# Minibinder design against a bacterial lumazine synthase

The target is 6,7-dimethyl-8-ribityllumazine synthase from Porphyromonas gingivalis.

Target sequence: MATAYHNLSDYDYESVPCGKDLRIGIAVAEWNHNITEPLMKGAIDTLLEHGVSADNIIVQHVPGTFELTYASAYLAEQHEVDAVIAIGCVVRGDTPHFDYICQGVTQGITQLNVDGFVPVIFGVLTTETMLQAEERAGGKHGNKGTEAAVTALKMAGLERI

Starting binder: MSDREILREILSSAEALYDAAVANGVAPRRINQLLSIISQARRYLEEGASSSEVARFQRFFDRLQRMVEREMAELRAAAQQ

Co-folded model of the target and the binder:
Amino acid sequence: MATAYHNLSDYDYESVPCGKDLRIGIAVAEWNHNITEPLMKGAIDTLLEHGVSADNIIVQHVPGTFELTYASAYLAEQHEVDAVIAIGCVVRGDTPHFDYICQGVTQGITQLNVDGFVPVIFGVLTTETMLQAEERAGGKHGNKGTEAAVTALKMAGLERI
Amino acid sequence: MSDREILREILSSAEALYDAAVANGVAPRRINQLLSIISQARRYLEEGASSSEVARFQRFFDRLQRMVEREMAELRAAAQQ
């Protein structure tokens, strides 16, 4: 759902494949926990709503967004998952660290998808301010985690159609 | 095909793929994954598995098999250059 939507939680419910029998991995960064936990909750709630069993949602916490690439690869290979959702939040500070982390995680997740073992969904917020992140983690612009879960179900479902 | 027949086919295929992968010099990470698959298939056959577990296991093995076969093809192509 990479469209010009104004709300991340607004999606075509009927277009989402049933998640019954799917196993979904979630790699979630602890850095910016006040953002990543609501993102993770949005993703989990959406997966459950679409039929994924709680026992088939495998969560792995990592310290920061950069570690998401490692955790996503591990989940993909070691937990019999059909897709992985990588959840993180990077807010710009007063050093170039923001750009390096954003580029690094993007390149890492891209490479995992090029390798093609299972889909890895980019549920990482990269924002100029904490308020912008809050607005997309269950605030006025919806929940990026919800959008990521919908994407994960659609990507896992490509093999089943 | 019954779930037990599916598991037996996965086990047989994984064992054959393991032998070919070792002979062709496939990366240790993939070899270890094949060993894990073989071990898990044996556990499922011995202890039982739900149809949902078998279906998930089959999808995982099919993905791993494609990855290993692709690597072997690449290794053979590189050896011919």
């Amino acid at each position: 759902m990479a469209t010009a939507y104004h709300n991340l939680s607004d999606y075509d419910y009927e277009s989402v494949p049933c998640g019954k029998d799917l196993r979904i991995g979630i790699a979630v960064a602890e850095w910016n926990h006040n953002i990543t936990e609501p993102l993770m909750k949005g993703a989990i709630d959406t997966l459950l709503e679409h039929g994924v069993s709680a026992d088939n949602i495998i969560v792995q916490h990592v310290p920061g967004t950069f570690e998401l690439t490692y955790a996503s690869a591990y989940l993909a290979e070691q937990h019999e998952v059909d897709a992985v959702i990588a959840i993180g939040c990077v807010v710009r500070g007063d050093t170039p660290h923001f750009d390096y982390i954003c580029q690094g995680v993007t390149q890492g997740i891209t490479q995992l998808n090029v390798d093609g073992f299972v889909p890895v969904i980019f549920g990482v917020l990269t924002t100029e301010t904490m308020l912008q992140a809050e607005e997309r983690a269950g605030g006025k612009h919806g929940n990026k985690g919800t959008e990521a879960a919908v994407t994960a179900l659609k990507m896992a479902g490509l093999e089943r159609i | 095909m019954s779930d037990r027949e599916i598991l037996r086919e996965i086990l047989s295929s994984a064992e054959a793929l393991y032998d070919a992968a070792v002979a062709n010099g496939v990366a240790p990470r993939r070899i270890n994954q094949l060993l894990s698959i073989i071990s898990q298939a044996r556990r499922y056959l011995e202890e039982g598995a739900s149809s949902s577990e078998v279906a998930r296991f089959q999808r995982f093995f099919d993905r791993l098999q494609r990855m290993v076969e692709r690597e072997m093809a690449e290794l053979r192509a590189a050896a011919q250059q």

Every structure and every effect on binding here is a computer prediction, not a measurement.

## Helices 2 and 3 opposite target Glu77 and Phe117

Step 1 changes the binder's glutamine 33 to asparagine in helix 2 and arginine 63 to glycine in helix 3. Predicted binding is much weaker than for the starting design. Gln33 only grazes the target, but Arg63 forms salt bridges with target Asp82 and Glu159, hydrogen-bonds to the Val81 backbone, and lies against Phe117, Val118 and Glu159. The variant cannot be placed reliably, probably because glycine has no side chain to do that work.

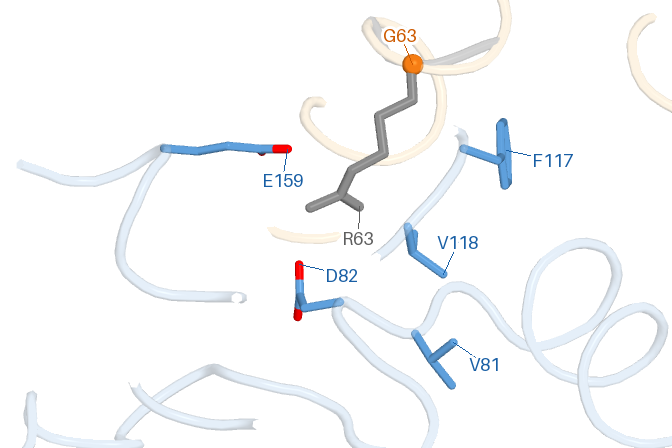
Arginine 63 (gray) to glycine (orange), overlaid on the earlier pose, with target Val81, Asp82, Phe117, Val118 and Glu159 in blue. Dashes in these pictures mark polar contacts in a single prediction; the description keeps to bonds found in a majority of the models.

Step 2 changes arginine 30 to aspartate in helix 2 and phenylalanine 60 to methionine in helix 3. Computed binding goes down. Arg30 originally pairs with target Glu77, and Phe60 rests on target Glu77, Glu80 and Phe117. The new pose is uncertain, but aspartate may repel Glu77, and flexible methionine may fit less well than a flat ring.

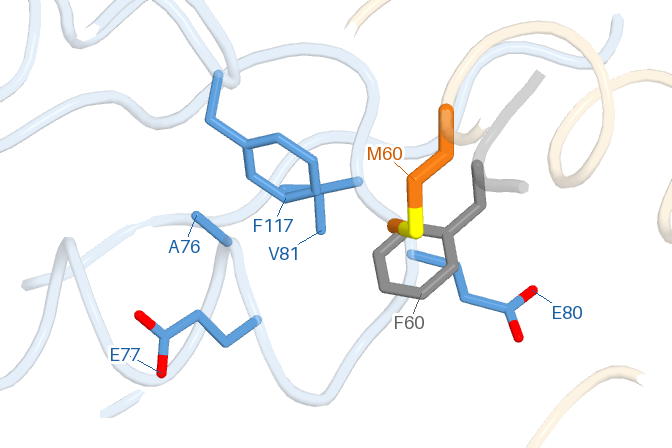
Phenylalanine 60 to methionine, with target Glu77, Glu80 and Phe117.

Step 3 changes glutamine 33 to arginine and glutamine 40 to histidine, both in helix 2. The design ranks lower. Gln33 brushes target Glu77 and Phe117, Gln40 brushes target Glu80, and the variant has no dependable pose. Losing such light contacts does not explain the drop.

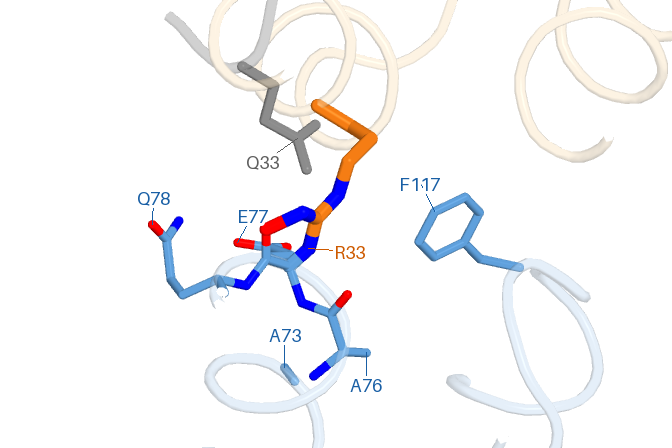
Glutamine 33 to arginine, with target Glu77, Gln78 and Phe117.

Step 4 changes serine 52 to tryptophan and arginine 66 to lysine in helix 3, and is predicted to weaken binding. Ser52 hydrogen-bonds to target Asp21, whereas Trp52 finds no lasting partner. Position 66 trades a faint touch on target Glu159 for packing against Ile161, which may not make up for the lost bond.

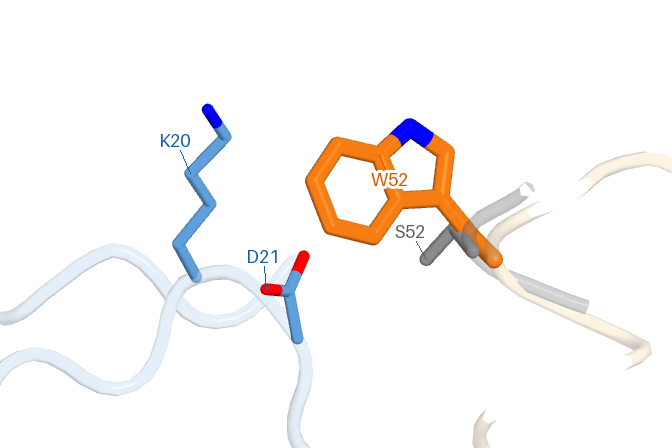
Serine 52 to tryptophan, with target Lys20 and Asp21.

Step 5 changes phenylalanine 60 to arginine and leucine 64 to phenylalanine, a turn apart in helix 3. The variant is expected to be a weaker binder. Phe60's packing and Leu64's light touch on target Phe117 give way to an uncertain pose. Despite the target glutamates nearby, position 60 may need a ring more than a positive charge, though the bulkier Phe64 could also contribute.

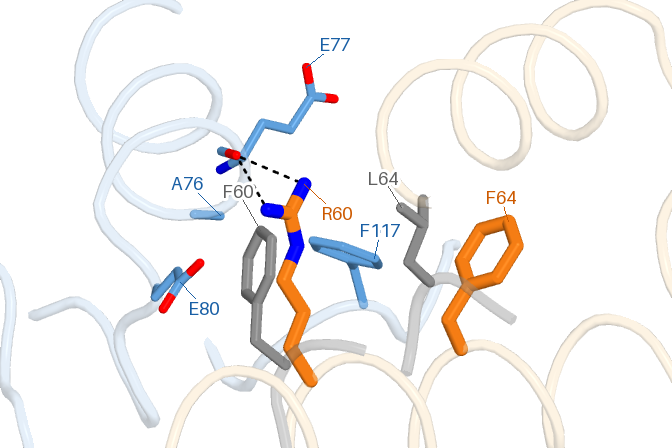
Phenylalanine 60 to arginine and leucine 64 to phenylalanine, with target Glu77, Glu80 and Phe117.

## Around target Glu77 and Glu80

Step 6 changes glutamine 33 to leucine in helix 2 and phenylalanine 57 to histidine in helix 3. Predicted binding is stronger, and this becomes the best design so far. Both old side chains only skim the target. Leu33 now sits against target Glu77, presumably along the carbon part of its side chain, and His57 gives target Glu80 a hydrogen bond that phenylalanine cannot. Together they appear to outweigh the loss of binder Arg30's salt bridge to Glu77.

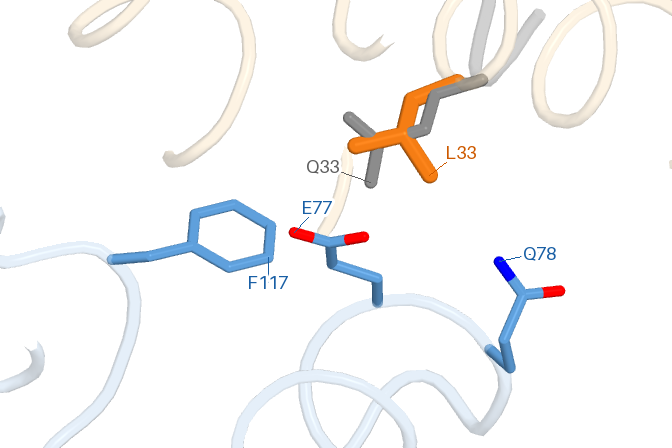
Glutamine 33 to leucine, with target Glu77, Gln78 and Phe117.

Step 7 changes glutamine 40 to lysine and leucine 64 to valine. Computed binding goes up, and both changes are kept. Gln40 has no stable contact at this point, while Lys40 lies along target Glu80 and forms a salt bridge with it. Val64 rests on target Phe117, as Leu64 does after step 6. The new charge pair is a plausible source of the gain, which comes even though target Glu159 loses its packing with binder Arg63 and a salt bridge with binder Arg66.

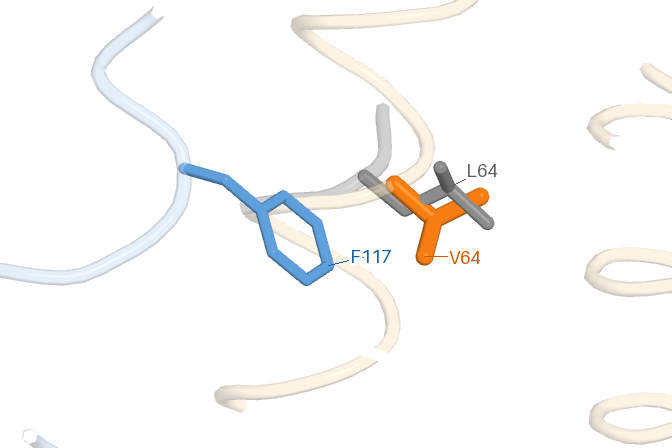
Leucine 64 to valine, with target Phe117.

Step 8 changes arginine 29 to tyrosine in helix 2 and phenylalanine 60 to lysine. The variant ranks far below the best design so far. It gives up both Arg29's salt bridge to target Glu77 and the ring covering target Glu77, Glu80 and Phe117, and no trustworthy pose emerges. Either loss could be responsible.

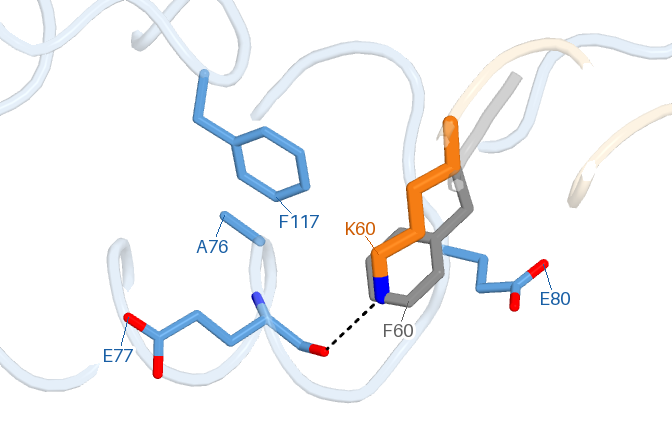
Phenylalanine 60 to lysine, with target Glu77, Glu80 and Phe117.

## The target's Asp21 loop and acidic patch

Step 9 changes arginine 59 to isoleucine and arginine 70 to phenylalanine in helix 3. Computed binding goes down sharply. Arg59 pairs with target Asp82 and hydrogen-bonds to the Asp21 backbone, while Arg70 bonds to the backbone of target Asp115. Neither hydrophobic replacement holds a contact, and binder Ser52 also lets go of Asp21. Binder Arg56 picks up a salt bridge to Asp82, apparently too little to compensate.

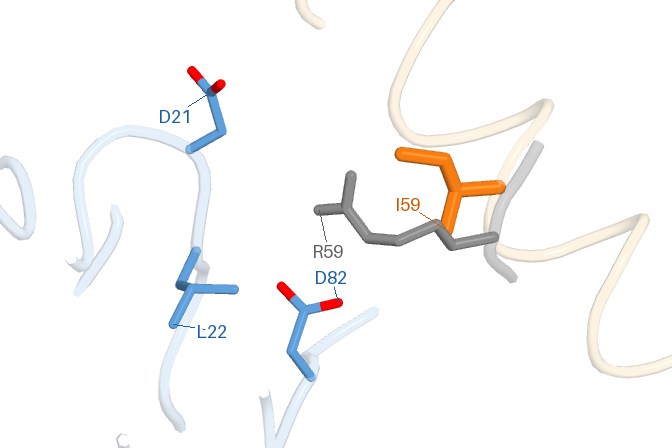
Arginine 59 to isoleucine, with target Asp21, Leu22 and Asp82.

Step 10 changes serine 52 to lysine and phenylalanine 60 to histidine. Predicted binding is about the same, and neither change is kept. Lys52 replaces the hydrogen bond to target Asp21 with a salt bridge. His60 meets target Glu77, Glu80 and Phe117 just as phenylalanine does, suggesting that a smaller, more polar ring can fill this place.

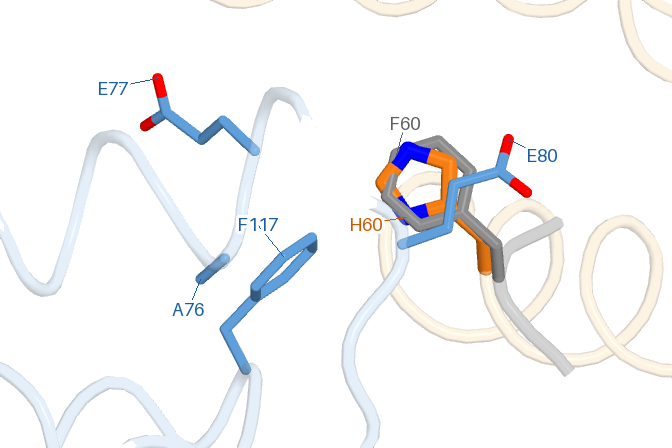
Phenylalanine 60 to histidine, with target Glu77, Glu80 and Phe117.

Step 11 changes arginine 29 to asparagine, lysine 40 to glycine, serine 52 to tyrosine and valine 64 to phenylalanine. The set is predicted to weaken binding. Asn29 scarcely reaches target Glu77 and Gly40 leaves target Glu80, so both salt bridges disappear. Tyr52 leans on target Asp21 and hydrogen-bonds to Asn56, and Phe64 stays on target Phe117, joined by binder Leu33.

Elsewhere, binder Arg56 exchanges its bond to target Asn56 for a salt bridge with Glu80, and binder Arg63 loses its bond to target Val81 while settling against Asp82. The charges lost from helix 2 are a likely cause, though much shifts at once.

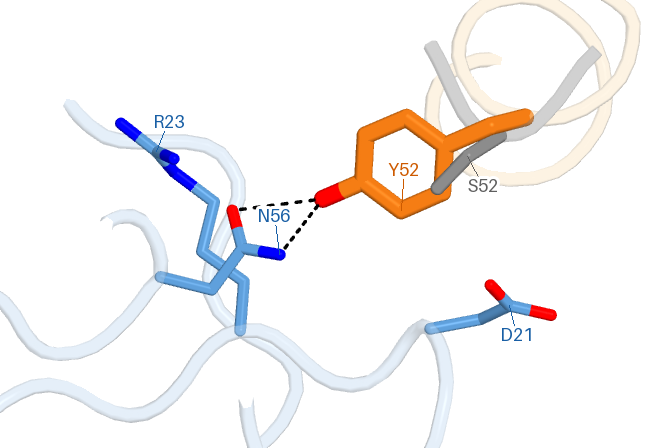
Serine 52 to tyrosine, with target Asp21, Arg23 and Asn56.

Step 12 changes arginine 29 to leucine, lysine 40 to arginine, arginine 56 to tyrosine and arginine 70 to lysine. This is expected to be a much weaker binder. Beforehand, Arg29 and Lys40 pair with target glutamates, and Arg70 bonds to target Asp115. Arg56, in helix 3, lies against target Arg23 and Glu80 and hydrogen-bonds to Asn56. Tyrosine removes a positive charge beside Arg23, but any benefit is hidden in a variant that cannot be placed with confidence.

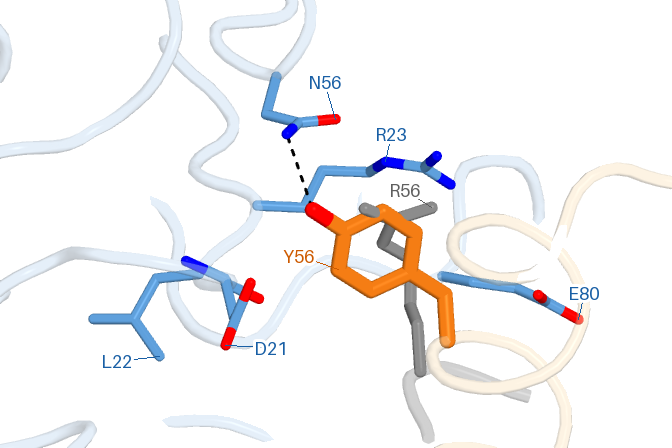
Arginine 56 to tyrosine, with target Asp21, Arg23, Asn56 and Glu80.

## The target's Phe117 loop and the interface margins

Step 13 changes arginine 29 to leucine, leucine 33 to tyrosine, phenylalanine 60 to aspartate and arginine 63 to alanine. Predicted binding is far weaker. Arg29, Leu33 and Phe60 all contact target Glu77 beforehand, and the new pose is unresolved. Asp60 would bring negative charge to an acidic surface, and alanine cannot reproduce Arg63's salt bridges, so several effects probably add up.

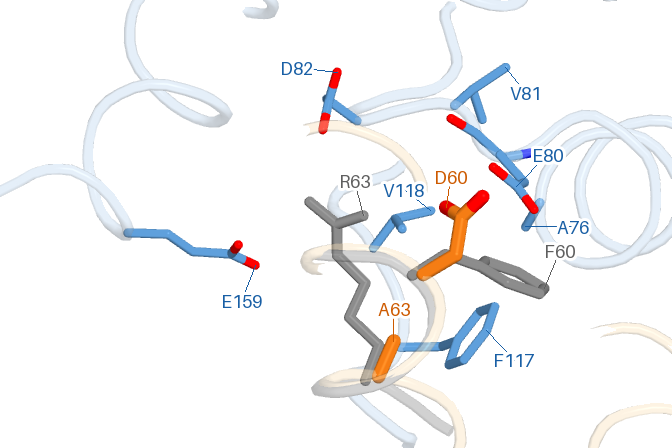
Arginine 63 to alanine and phenylalanine 60 to aspartate, overlaid on the earlier pose, with target Glu80, Asp82, Phe117 and Glu159.

Step 14 changes serine 36 to glutamine in helix 2, along with serine 52 to glutamine, phenylalanine 60 to histidine and methionine 67 to glutamine in helix 3. Computed binding goes up, and all four are carried forward. Gln67 keeps methionine's contact with target Phe117, and its amide adds a hydrogen bond to the Asp115 backbone. His60 preserves the ring's contacts, and binder Arg66 regains its salt bridge to target Glu159.

Gln36 just reaches target Gln78, where serine has no stable partner. Gln52 gives up serine's hydrogen bond for glancing contacts with target Lys20, Asp21 and Asn56. The new bonds at positions 66 and 67 may explain the gain, but no change is tested alone.

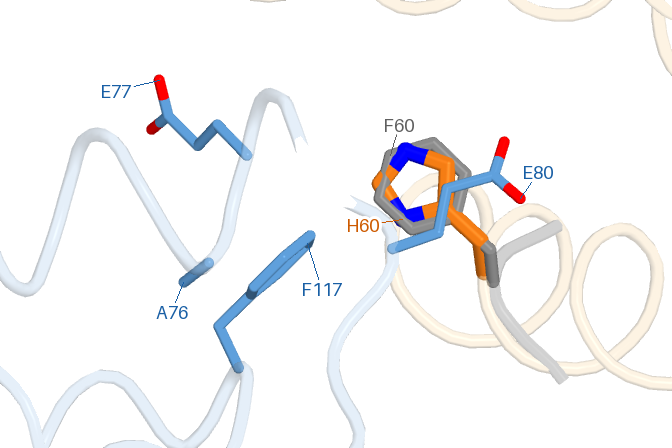
Phenylalanine 60 to histidine, with target Ala76, Glu77, Glu80 and Phe117.

Step 15 changes glutamine 52 to leucine and arginine 63 to lysine. The design ranks much lower. Lys63 keeps the bond to target Val81 and the packing against Phe117 and Val118, but loses the salt bridges to Asp82 and Glu159. Leu52 settles on target Asp21, whose backbone hydrogen bond passes from binder Arg59 to Arg56. The likeliest reading is that arginine's broad guanidinium group spans two acids in a way that lysine's single amine cannot.

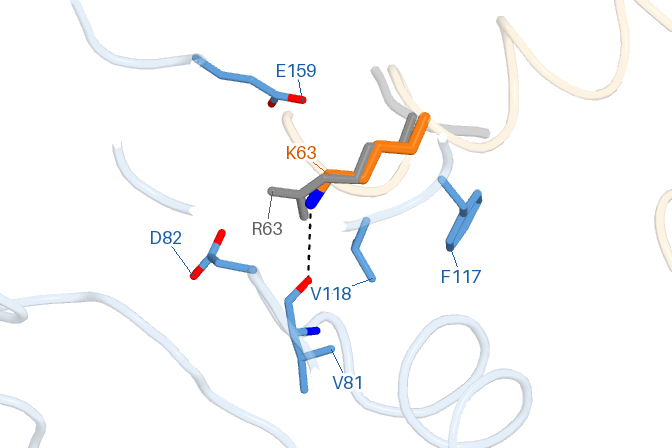
Arginine 63 to lysine, with target Val81, Asp82, Phe117, Val118 and Glu159.

Step 16 changes glutamate 15 to glutamine in helix 1 and glutamine 58 to arginine in helix 3. Computed binding is essentially unchanged, and the changes are dropped. Neither position engages the target steadily, before or after. Extra positive charge seems to do little without a partner in reach.

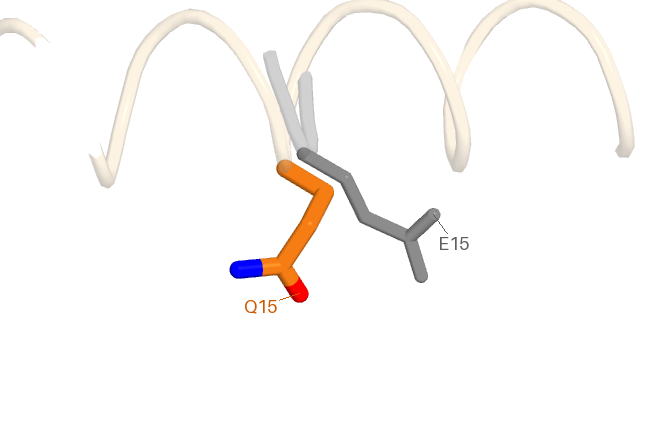
Glutamate 15 to glutamine, with no target residue near enough to draw.

## The whole interface

The best design overall comes from step 14, and its predicted binding is far stronger than the starting design's, with a confidently modelled interface. It carries Leu33 and His57 from step 6, Lys40 and Val64 from step 7, and Gln36, Gln52, His60 and Gln67 from step 14.

Final binder: MSDREILREILSSAEALYDAAVANGVAPRRINLLLQIISKARRYLEEGASSQEVARHQRHFDRVQRQVEREMAELRAAAQQ

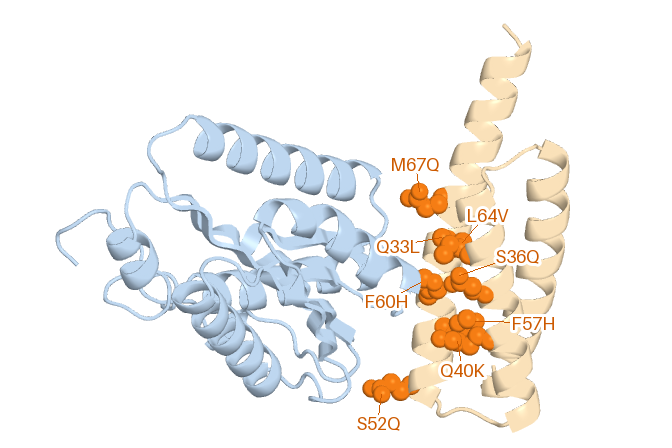
The final complex, with the target pale blue, the binder pale orange and the side chains that differ from the start as orange spheres.

The predictions favor a binder whose helices 2 and 3 place positive side chains directly against the target's acids. Binder Arg63 appears central, reaching target Asp82 and Glu159, and every variant lacking it ranks far lower, even with lysine in its place. Around it, Arg29 pairs with target Glu77, Lys40 with target Glu80, Arg59 with target Asp82 and Arg66 with target Glu159.

They also favor a flat ring at position 60, either histidine or phenylalanine, with leucine at 33 against target Glu77 and an aliphatic side chain at 64 against target Phe117. Hydrogen-bond donors complete the site: Arg56 to target Asn56, His57 to target Glu80, and Gln67 and Arg70 to the backbone of target Asp115.

Because changes always come in groups, each preference is an inference. With that caution, the predictions favor avoiding any replacement of Arg63, side chains without a ring at 60, large hydrophobic residues at 52, and uncharged substitutes for the arginines at 29, 59 and 70.